# An antibody Fv against a Marinilabiliaceae lipocalin-like protein

A phenylalanine on a β-strand marked the site on this lipocalin-like protein from Marinilabiliaceae, its aromatic ring lying against the third heavy-chain loop of the starting antibody Fv. All structures and binding outcomes here were computed, and none were measured.

Target sequence: MKNLKPIFPVFIFFLLVSCNYNAETESPLVGEWSFIEGFSNGKPNFIDEEHRTKVFNSNGTFYISHHEQGNENIEFKGKFETVDDNHFKEILNSSTSVIYAYEIKNDTLTFEGELKIPMENGSYRTVRVKEKWAKR

Starting design: VH: EVQLVQSGAEVKKPGSSVKVSCKASGGSFSLAVISWVRQAPGQGLEWMGVIDLRLGVENYAQKFQGRVTITADESTSTAYMELSSLRSEDTAVYYCARSLRWLVSLSFDYWGQGTLVTVSS VL: NFMLTQPHSVSESPGKTVTISCTRSSGSIDDNSVQWYQQRPGSAPTTVIYENSKRASGVPDRFSGSIDSSSNSASLTISGLKTEDEADYYCQSTPNISSIVVFGGGTKLTVL

This is the structural model for those sequences.
Amino acid sequence: MKNLKPIFPVFIFFLLVSCNYNAETESPLVGEWSFIEGFSNGKPNFIDEEHRTKVFNSNGTFYISHHEQGNENIEFKGKFETVDDNHFKEILNSSTSVIYAYEIKNDTLTFEGELKIPMENGSYRTVRVKEKWAKR
Amino acid sequence: EVQLVQSGAEVKKPGSSVKVSCKASGGSFSLAVISWVRQAPGQGLEWMGVIDLRLGVENYAQKFQGRVTITADESTSTAYMELSSLRSEDTAVYYCARSLRWLVSLSFDYWGQGTLVTVSS
Amino acid sequence: NFMLTQPHSVSESPGKTVTISCTRSSGSIDDNSVQWYQQRPGSAPTTVIYENSKRASGVPDRFSGSIDSSSNSASLTISGLKTEDEADYYCQSTPNISSIVVFGGGTKLTVL
């Protein structure tokens, strides 16, 4: 689905204009992204062949889905907001959010951040997440 | 279609250990959250612990800390629950259950058939 | 963490409607989704309701789930009761982003 040349001057200017994400322009994250790779503490966290899609909607919501035996399944959903030119926040519920550092380059989104998983004994496990997605 | 097939019933003596297997077929095992839940005769469901295969994280109910170990072998799509220092009150049916929903809602989409473990002298 | 409290048993006649409550002890029922499982004698549990009110595949529309913020509770409602609905029912929730799981104590439904 390349309805435009992958990296045409207008789209590149769009990304440059969008580095002013707080200027009421649409976030450069908005759109549909295809999974390339992802890691949790250095371990692959998704299997590539499952045709995973991540969608950021202009209304500030997002979801991740995958196809399994011909069915599309929503794995994960929440809200997002842009923090600055290089960070965005995913809001998972009223008490849980994650701030990711991100970069979009050549129609490729990369981001990384840390999840703090509450354990039954009251401690936390930190999981470092790093992911790469291609614009659809 | 996803199925979870557990190992067969076991009779154990007090003080020993048991290891119950849960083999998954269909669906993605590497994305799964596998929980173990037991049910003593005439009692309700009791959550024991979980392995989240996406993150490689295990978490155990406080009651079972130190006695339970949950592991998985992704090459065989099999999860395991080992309970040590068995007592008669550990007599129960042990279920595995799988969720592909993480962080937003942990709902068990599929349950194994259950494994009866009887602890008697 | 919180507890989920259910009545120990309920009974009702075929064709009638029954509601099974699930009350959360601390924090808001609205913070985390509630699931409902059915367990017939001698069988493993099966999912009836997930994400508060969504029916699992193959579950008849006479089963419904709801949340009441003012009583801090969830409810499973079964209308048009059939004898095959006789089972134990469990509510379940998860406290945060943790994989920690809380089950209610279970409710035995008798269809007389």
């Amino acid at each position: 689905m390349k309805n435009l040349k992958p990296i045409f001057p207008v789209f590149i200017f769009f990304l440059l204009v969008s580095c002013n994400y707080n200027a009421e322009t649409e976030s450069p994250l908005v759109g549909e992204w295809s999974f390339i790779e992802g890691f949790s503490n250095g371990k692959p966290n998704f299997i590539d062949e499952e045709h995973r899609t991540k969608v950021f909607n202009s209304n500030g919501t997002f979801y991740i889905s995958h196809h399994e035996q011909g069915n599309e399944n929503i794995e994960f959903k929440g809200k997002f907001e842009t923090v600055d030119d290089n960070h965005f926040k995913e809001i998972l519920n009223s008490s849980t959010s994650v701030i990711y550092a991100y970069e979009i380059k050549n129609d490729t989104l990369t981001f990384e951040g840390e999840l703090k998983i509450p354990m039954e004994n009251g401690s936390y496990r930190t999981v470092r997440v790093k992911e790469k997605w291609a614009k659809r | 279609e996803v199925q979870l097939v557990q190992s067969g019933a076991e009779v154990k003596k007090p003080g020993s250990s048991v290891k119950v297997s849960c083999k998954a077929s269909g669906g993605s095992f590497s994305l799964a959250v596998i929980s173990w839940v037991r049910q003593a005769p005439g009692q309700g469901l009791e959550w024991m612990g979980v392995i989240d295969l996406r993150l490689g994280v295990e978490n155990y109910a406080q009651k079972f800390q130190g006695r339970v170990t949950i592991t998985a072998d992704e090459s065989t799509s099999t999860a395991y629950m080992e309970l040590s220092s068995l007592r008669s009150e550990d007599t129960a049916v042990y279920y595995c259950a799988r969720s592909l929903r993480w962080l937003v809602s942990l709902s068990f989409d599929y349950w194994g058939q259950g494994t009866l473990v009887t602890v008697s002298s | 963490n919180f507890m989920l409290t259910q009545p120990h048993s309920v009974s009702e006649s075929p064709g009638k409607t029954v509601t099974i409550s699930c009350t959360r002890s601390s924090g808001s029922i609205d913070d985390n989704s509630v699931q409902w499982y059915q367990q017939r004698p001698g069988s493993a549990p099966t999912t009836v309701i997930y994400e508060n009110s969504k029916r699992a595949s193959g579950v008849p529309d006479r089963f419904s789930g709801s949340i009441d913020s003012s009583s801090n509770s969830a409810s499973l409602t079964i209308s048009g009761l059939k004898t095959e609905d006789e089972a134990d029912y469990y509510c379940q929730s998860t406290p945060n982003i943790s994989s920690i799981v809380v089950f209610g104590g279970g409710t035995k439904l008798t269809v007389l």

Binder residues carry H: for the heavy chain or L: for the light chain, and target residues have no prefix. Numbering is sequential along each chain.

At the start, H:Trp102, H:Leu103 and H:Val104 of CDR-H3 gathered on that phenylalanine, Phe76. CDR-H1 met Phe46, CDR-H2 covered Met119 and Val127, and CDR-L3 lay along Thr96, Ile117, Pro118 and Glu120.

## CDR-H1 and CDR-H2

H:S28R was predicted to be harmless, but brought no gain and was not kept. In CDR-H1, H:Ser28 had only grazed Ile47 and Glu50. Arginine found no lasting partner, so its positive charge apparently drew no benefit from the nearby glutamate.

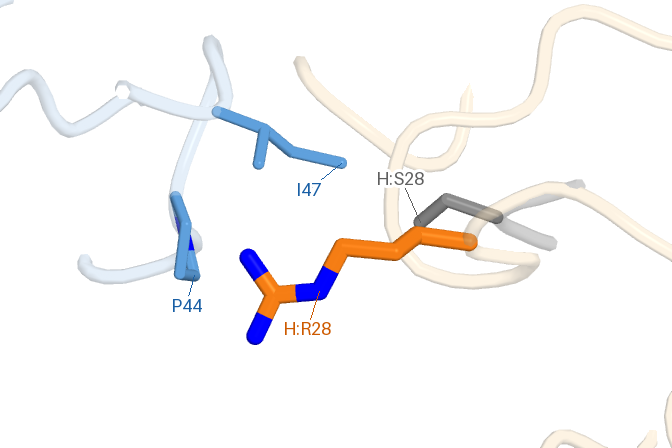
H:S28R near Pro44 and Ile47, with the old binder laid onto the new pose, the old side chain gray, the new one orange and target residues blue. Throughout, dashed lines are the polar contacts of just the one model drawn; the text goes by what most predictions agree on, which may be fewer bonds.

H:N59Y was predicted to destabilize the complex and was dropped. H:Asn59 of CDR-H2 had rested against Met119 and hydrogen-bonded to the Glu120 backbone. Tyrosine could not be placed reliably, but a compact amide probably suited this approach to the backbone better than a bulky ring.

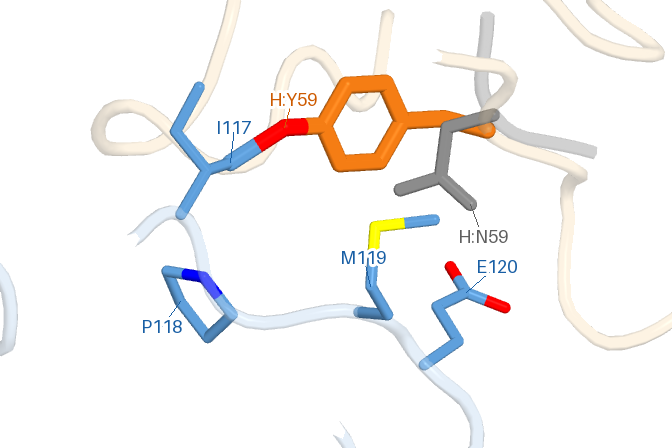
H:N59Y beside Ile117, Pro118, Met119 and Glu120.

For H:V57S, the predicted effect was negative, and valine stayed. In CDR-H2, H:Val57 had made a nonpolar contact with Met119. The serine's position was uncertain, though a smaller, polar side chain would be expected to cover methionine less well.

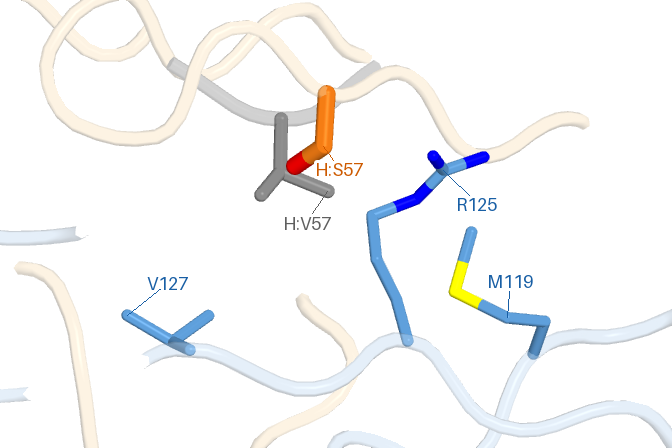
H:V57S with Met119, Arg125 and Val127.

H:G27Q was predicted to be neutral, leaving the working design unchanged. Neither glycine nor glutamine held a steady target contact at this CDR-H1 position, which may explain why the added side chain mattered so little.

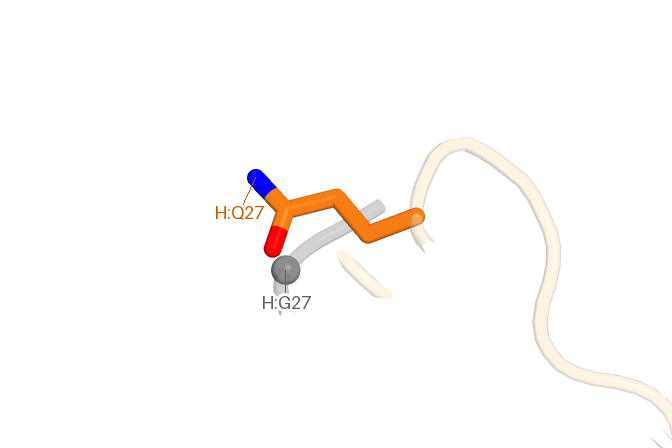
H:G27Q, with the old binder overlaid on the new pose and no target residue close enough to draw.

The H:R54S mutation was predicted to be harmless and was not carried forward. H:Arg54 of CDR-H2 had brushed Ser40, Asn45 and Phe46, whereas serine settled against Asn45. In this pose the arginine had no salt bridge to the target, so there was probably little to lose.

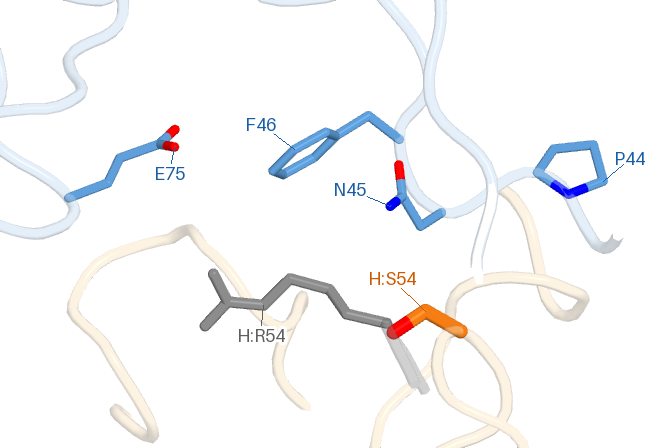
H:R54S among Pro44, Asn45, Phe46 and Glu75.

H:L55H left the predicted binding about the same, and leucine was retained. H:Leu55 had given CDR-H2 a hydrophobic contact with Val127. The more polar histidine had no dependable placement, so the contacts did not explain why it was tolerated.

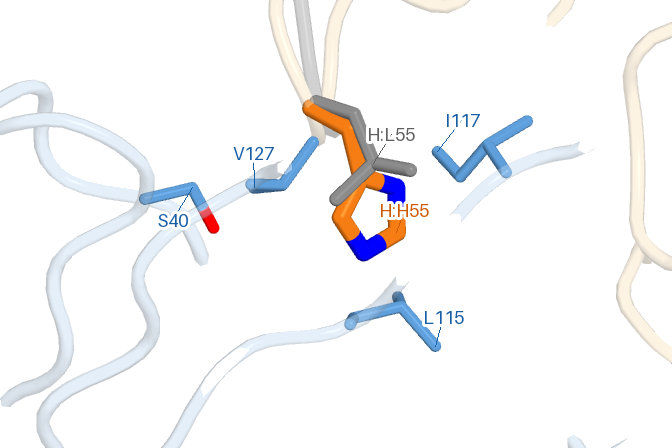
H:L55H near Ser40, Leu115, Ile117 and Val127.

## CDR-L1 beside the Ser94 loop

The predicted effect of L:D31Q was neutral, and the candidate was set aside. L:Asp31 had made only glancing contact with Ser94. Glutamine's position was unclear, but the outcome suggested that a negative charge was not essential here.

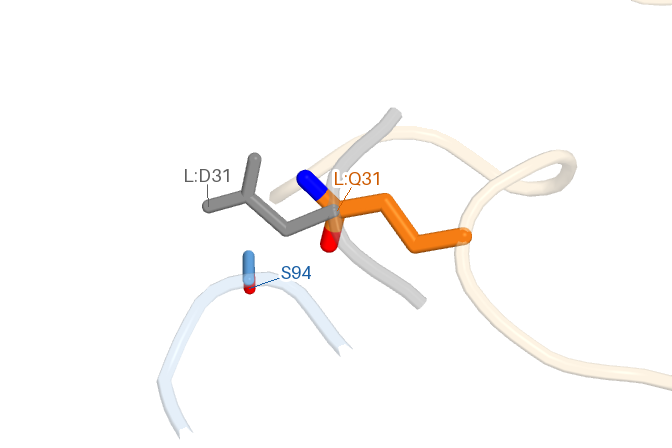
L:D31Q next to Ser94.

L:D31T, at the same position, was predicted to be harmful and was discarded. Threonine could not be confidently located relative to Ser94 either. Since glutamine had also removed the charge, threonine's β-branched shape was a likelier cause, perhaps through its effect on the loop backbone.

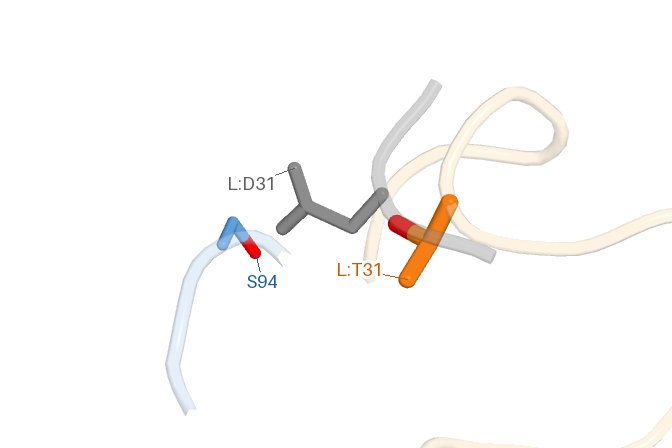
L:D31T next to Ser94.

## CDR-H1 and CDR-H3 over the strands

H:F29Y was predicted to be helpful and entered the working design. Neither ring made steady contact with the target from this CDR-H1 position. Elsewhere, H:Arg54 gained a salt bridge to Glu75, while also approaching the like-charged Arg52. The added hydroxyl may have acted indirectly, by adjusting how the heavy-chain loops sat.

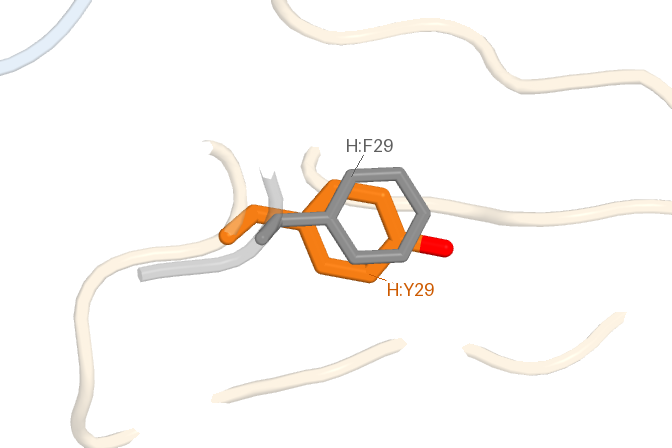
H:F29Y, with no target residue near enough to be shown.

H:L103P, added to H:F29Y, was predicted to stabilize the complex greatly and was adopted. H:Leu103 had leaned on Phe76, whereas proline met Ile117, and the binder's pose shifted. H:Tyr29 now lay against Ile47 and Glu75, and framework residue H:Val2 reached Glu68. In exchange, L:Asp31 lost a hydrogen bond to Ser94, and L:Ile97 left Leu92 and Thr96. Proline restricts the backbone while remaining nonpolar, so it may have shaped CDR-H3 in a way that seated the heavy chain better.

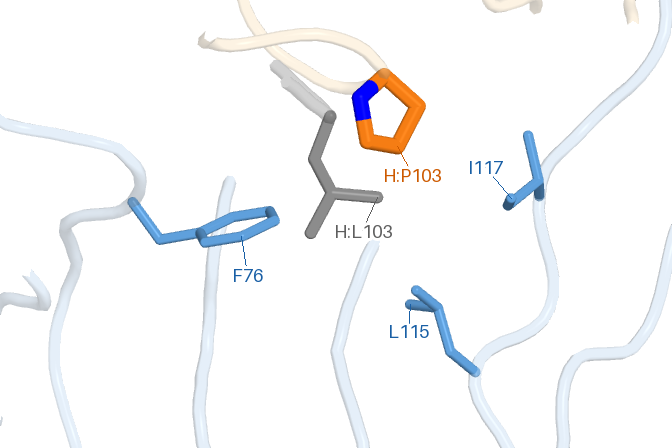
H:L103P with Phe76, Leu115 and Ile117.

Against this new working design, the predicted effect of H:Y29H was strongly negative, so tyrosine stayed. H:Tyr29 had by then nestled among Ile47, Arg52, His66 and Glu75. Histidine kept His66 and hydrogen-bonded to Glu75, but gave up Ile47 and Arg52. Also lost were the H:Val2 contact with Glu68 and the hydrogen bonds from the H:Gln62 backbone to Glu120 and from H:Arg101 to the Ile74 backbone. The smaller ring seemed unable to span the patch, although the earlier preference for tyrosine over phenylalanine suggested that the hydroxyl mattered too.

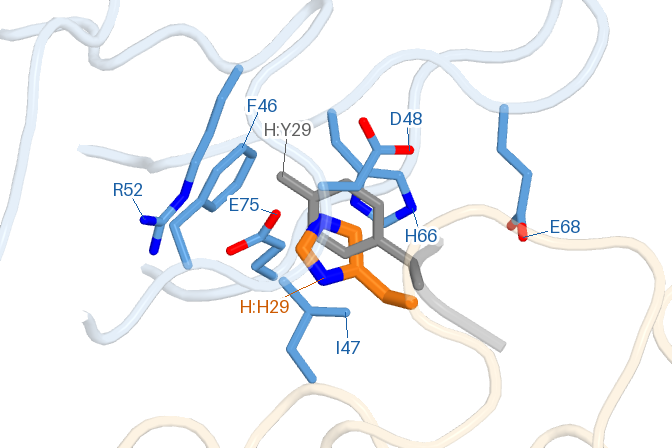
H:Y29H surrounded by target residues including Ile47, Arg52, His66, Glu68 and Glu75.

H:V33I was predicted to be harmful and was not kept. Neither side chain at this CDR-H1 position engaged the target steadily. Even so, H:Leu53 came off Phe46 and H:Val104 came off Asn93, while L:Lys54 moved clear of the like-charged Lys77. The extra carbon may have crowded neighbouring loops, costing more than the eased repulsion returned.

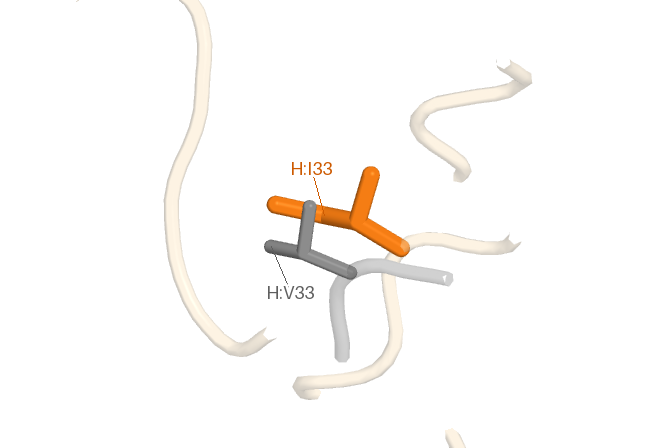
H:V33I, with no target residue within drawing distance.

## CDR-L3 at Asn93 and Ser94

L:N96A was predicted to destabilize the complex, and asparagine remained. L:Asn96 had sat against Asn93 and hydrogen-bonded to it and to Ser94. Alanine offered only a backbone hydrogen bond to Asn93. This polar stretch appeared to favor an amide, which can both donate and accept hydrogen bonds.

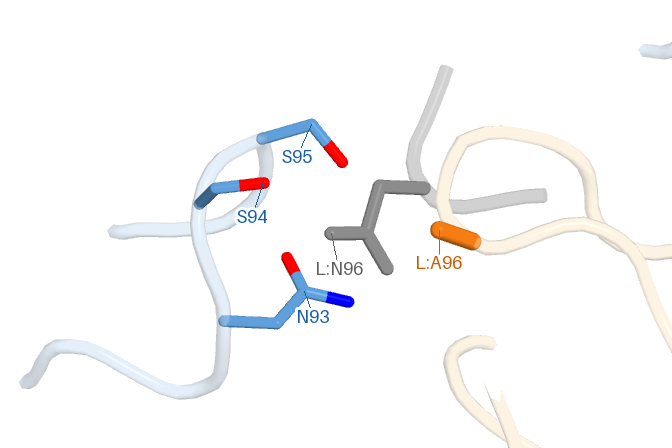
L:N96A beside Asn93, Ser94 and Ser95.

## The tip and base of CDR-H3

H:P103N was predicted to be very harmful and was dropped. Where proline had touched Ile117, asparagine lay on Phe76 and hydrogen-bonded to the backbones of Lys77 and Leu92. H:Arg54 gained contact with Phe46, H:Glu58 formed a salt bridge with Arg125, and H:Asn59 bonded to the Glu120 backbone. However, H:Tyr29 lost Ile47 and Glu75, and H:Val2 lost Glu68. Leucine and asparagine both sat on Phe76 and both fared far worse than proline, suggesting that loop shape outweighed the added polar bonds.

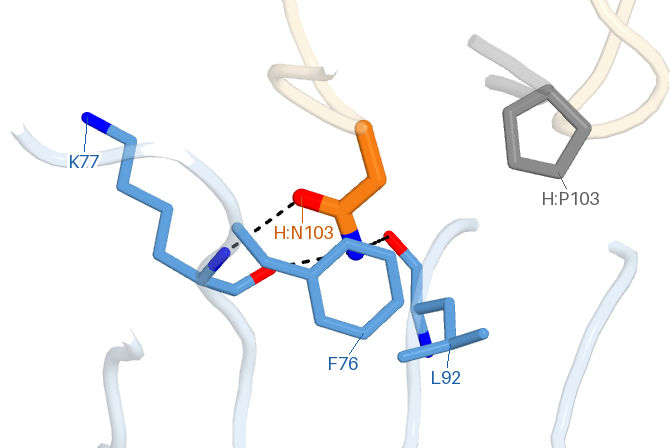
H:P103N near Phe76, Lys77 and Leu92, with the old binder superposed on the new pose.

For H:R98K, the predicted effect was large and negative, and arginine was retained. At the base of CDR-H3, H:Arg98 had formed a salt bridge with Glu68. Lysine kept the charge but held no steady target contact. The pose shifted, bringing H:Pro103 onto Phe76 and separating H:Val2 from Glu68, H:Tyr29 from Glu75 and H:Leu53 from Phe46. Arginine's longer reach and flat guanidinium group probably secured the carboxylate in a way lysine could not.

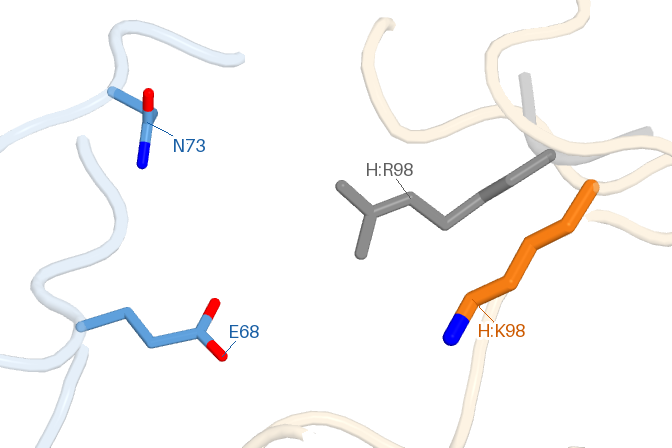
H:R98K with Glu68 and Asn73.

## The whole interface

The best design was H:F29Y + H:L103P. It was predicted to bind far better than the start, and its interface was modelled with confidence.

Final design: VH: EVQLVQSGAEVKKPGSSVKVSCKASGGSYSLAVISWVRQAPGQGLEWMGVIDLRLGVENYAQKFQGRVTITADESTSTAYMELSSLRSEDTAVYYCARSLRWPVSLSFDYWGQGTLVTVSS VL: NFMLTQPHSVSESPGKTVTISCTRSSGSIDDNSVQWYQQRPGSAPTTVIYENSKRASGVPDRFSGSIDSSSNSASLTISGLKTEDEADYYCQSTPNISSIVVFGGGTKLTVL

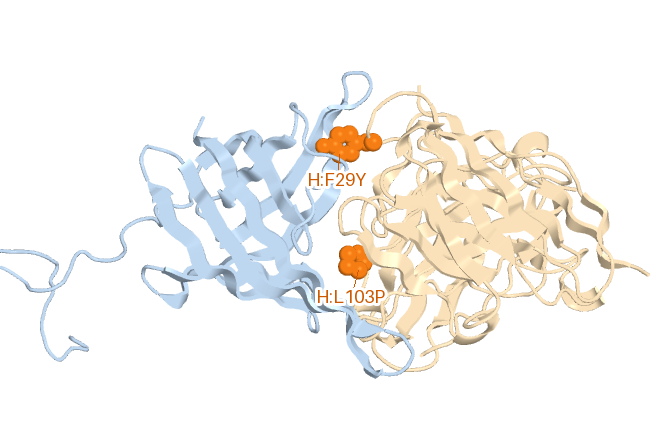
The final complex, with the target pale blue, the binder pale orange and the side chains of H:F29Y + H:L103P as orange spheres.

The predictions favored a heavy chain anchored by tyrosine at H:29 across Ile47, Arg52, His66 and Glu75, proline at H:103 against Ile117, and arginine at H:98 paired with Glu68. Around these, they preferred a nonpolar valine at H:57, finally beside Ile117 and Arg125, and compact amides at H:59 by Met119 and at L:96 by Asn93 and Ser94. The mutations tried at H:27, H:28, H:54 and H:55 were tolerated, but only the starting design was tested, and H:Arg54 later acquired its salt bridge to Glu75.

The predictions disfavored threonine at L:31 and trading the proline for extra hydrogen bonds. They also argued against trusting conservative swaps: histidine at H:29, lysine at H:98 and even isoleucine at H:33, which had no steady target contact, each disturbed contacts elsewhere in the modelled interface.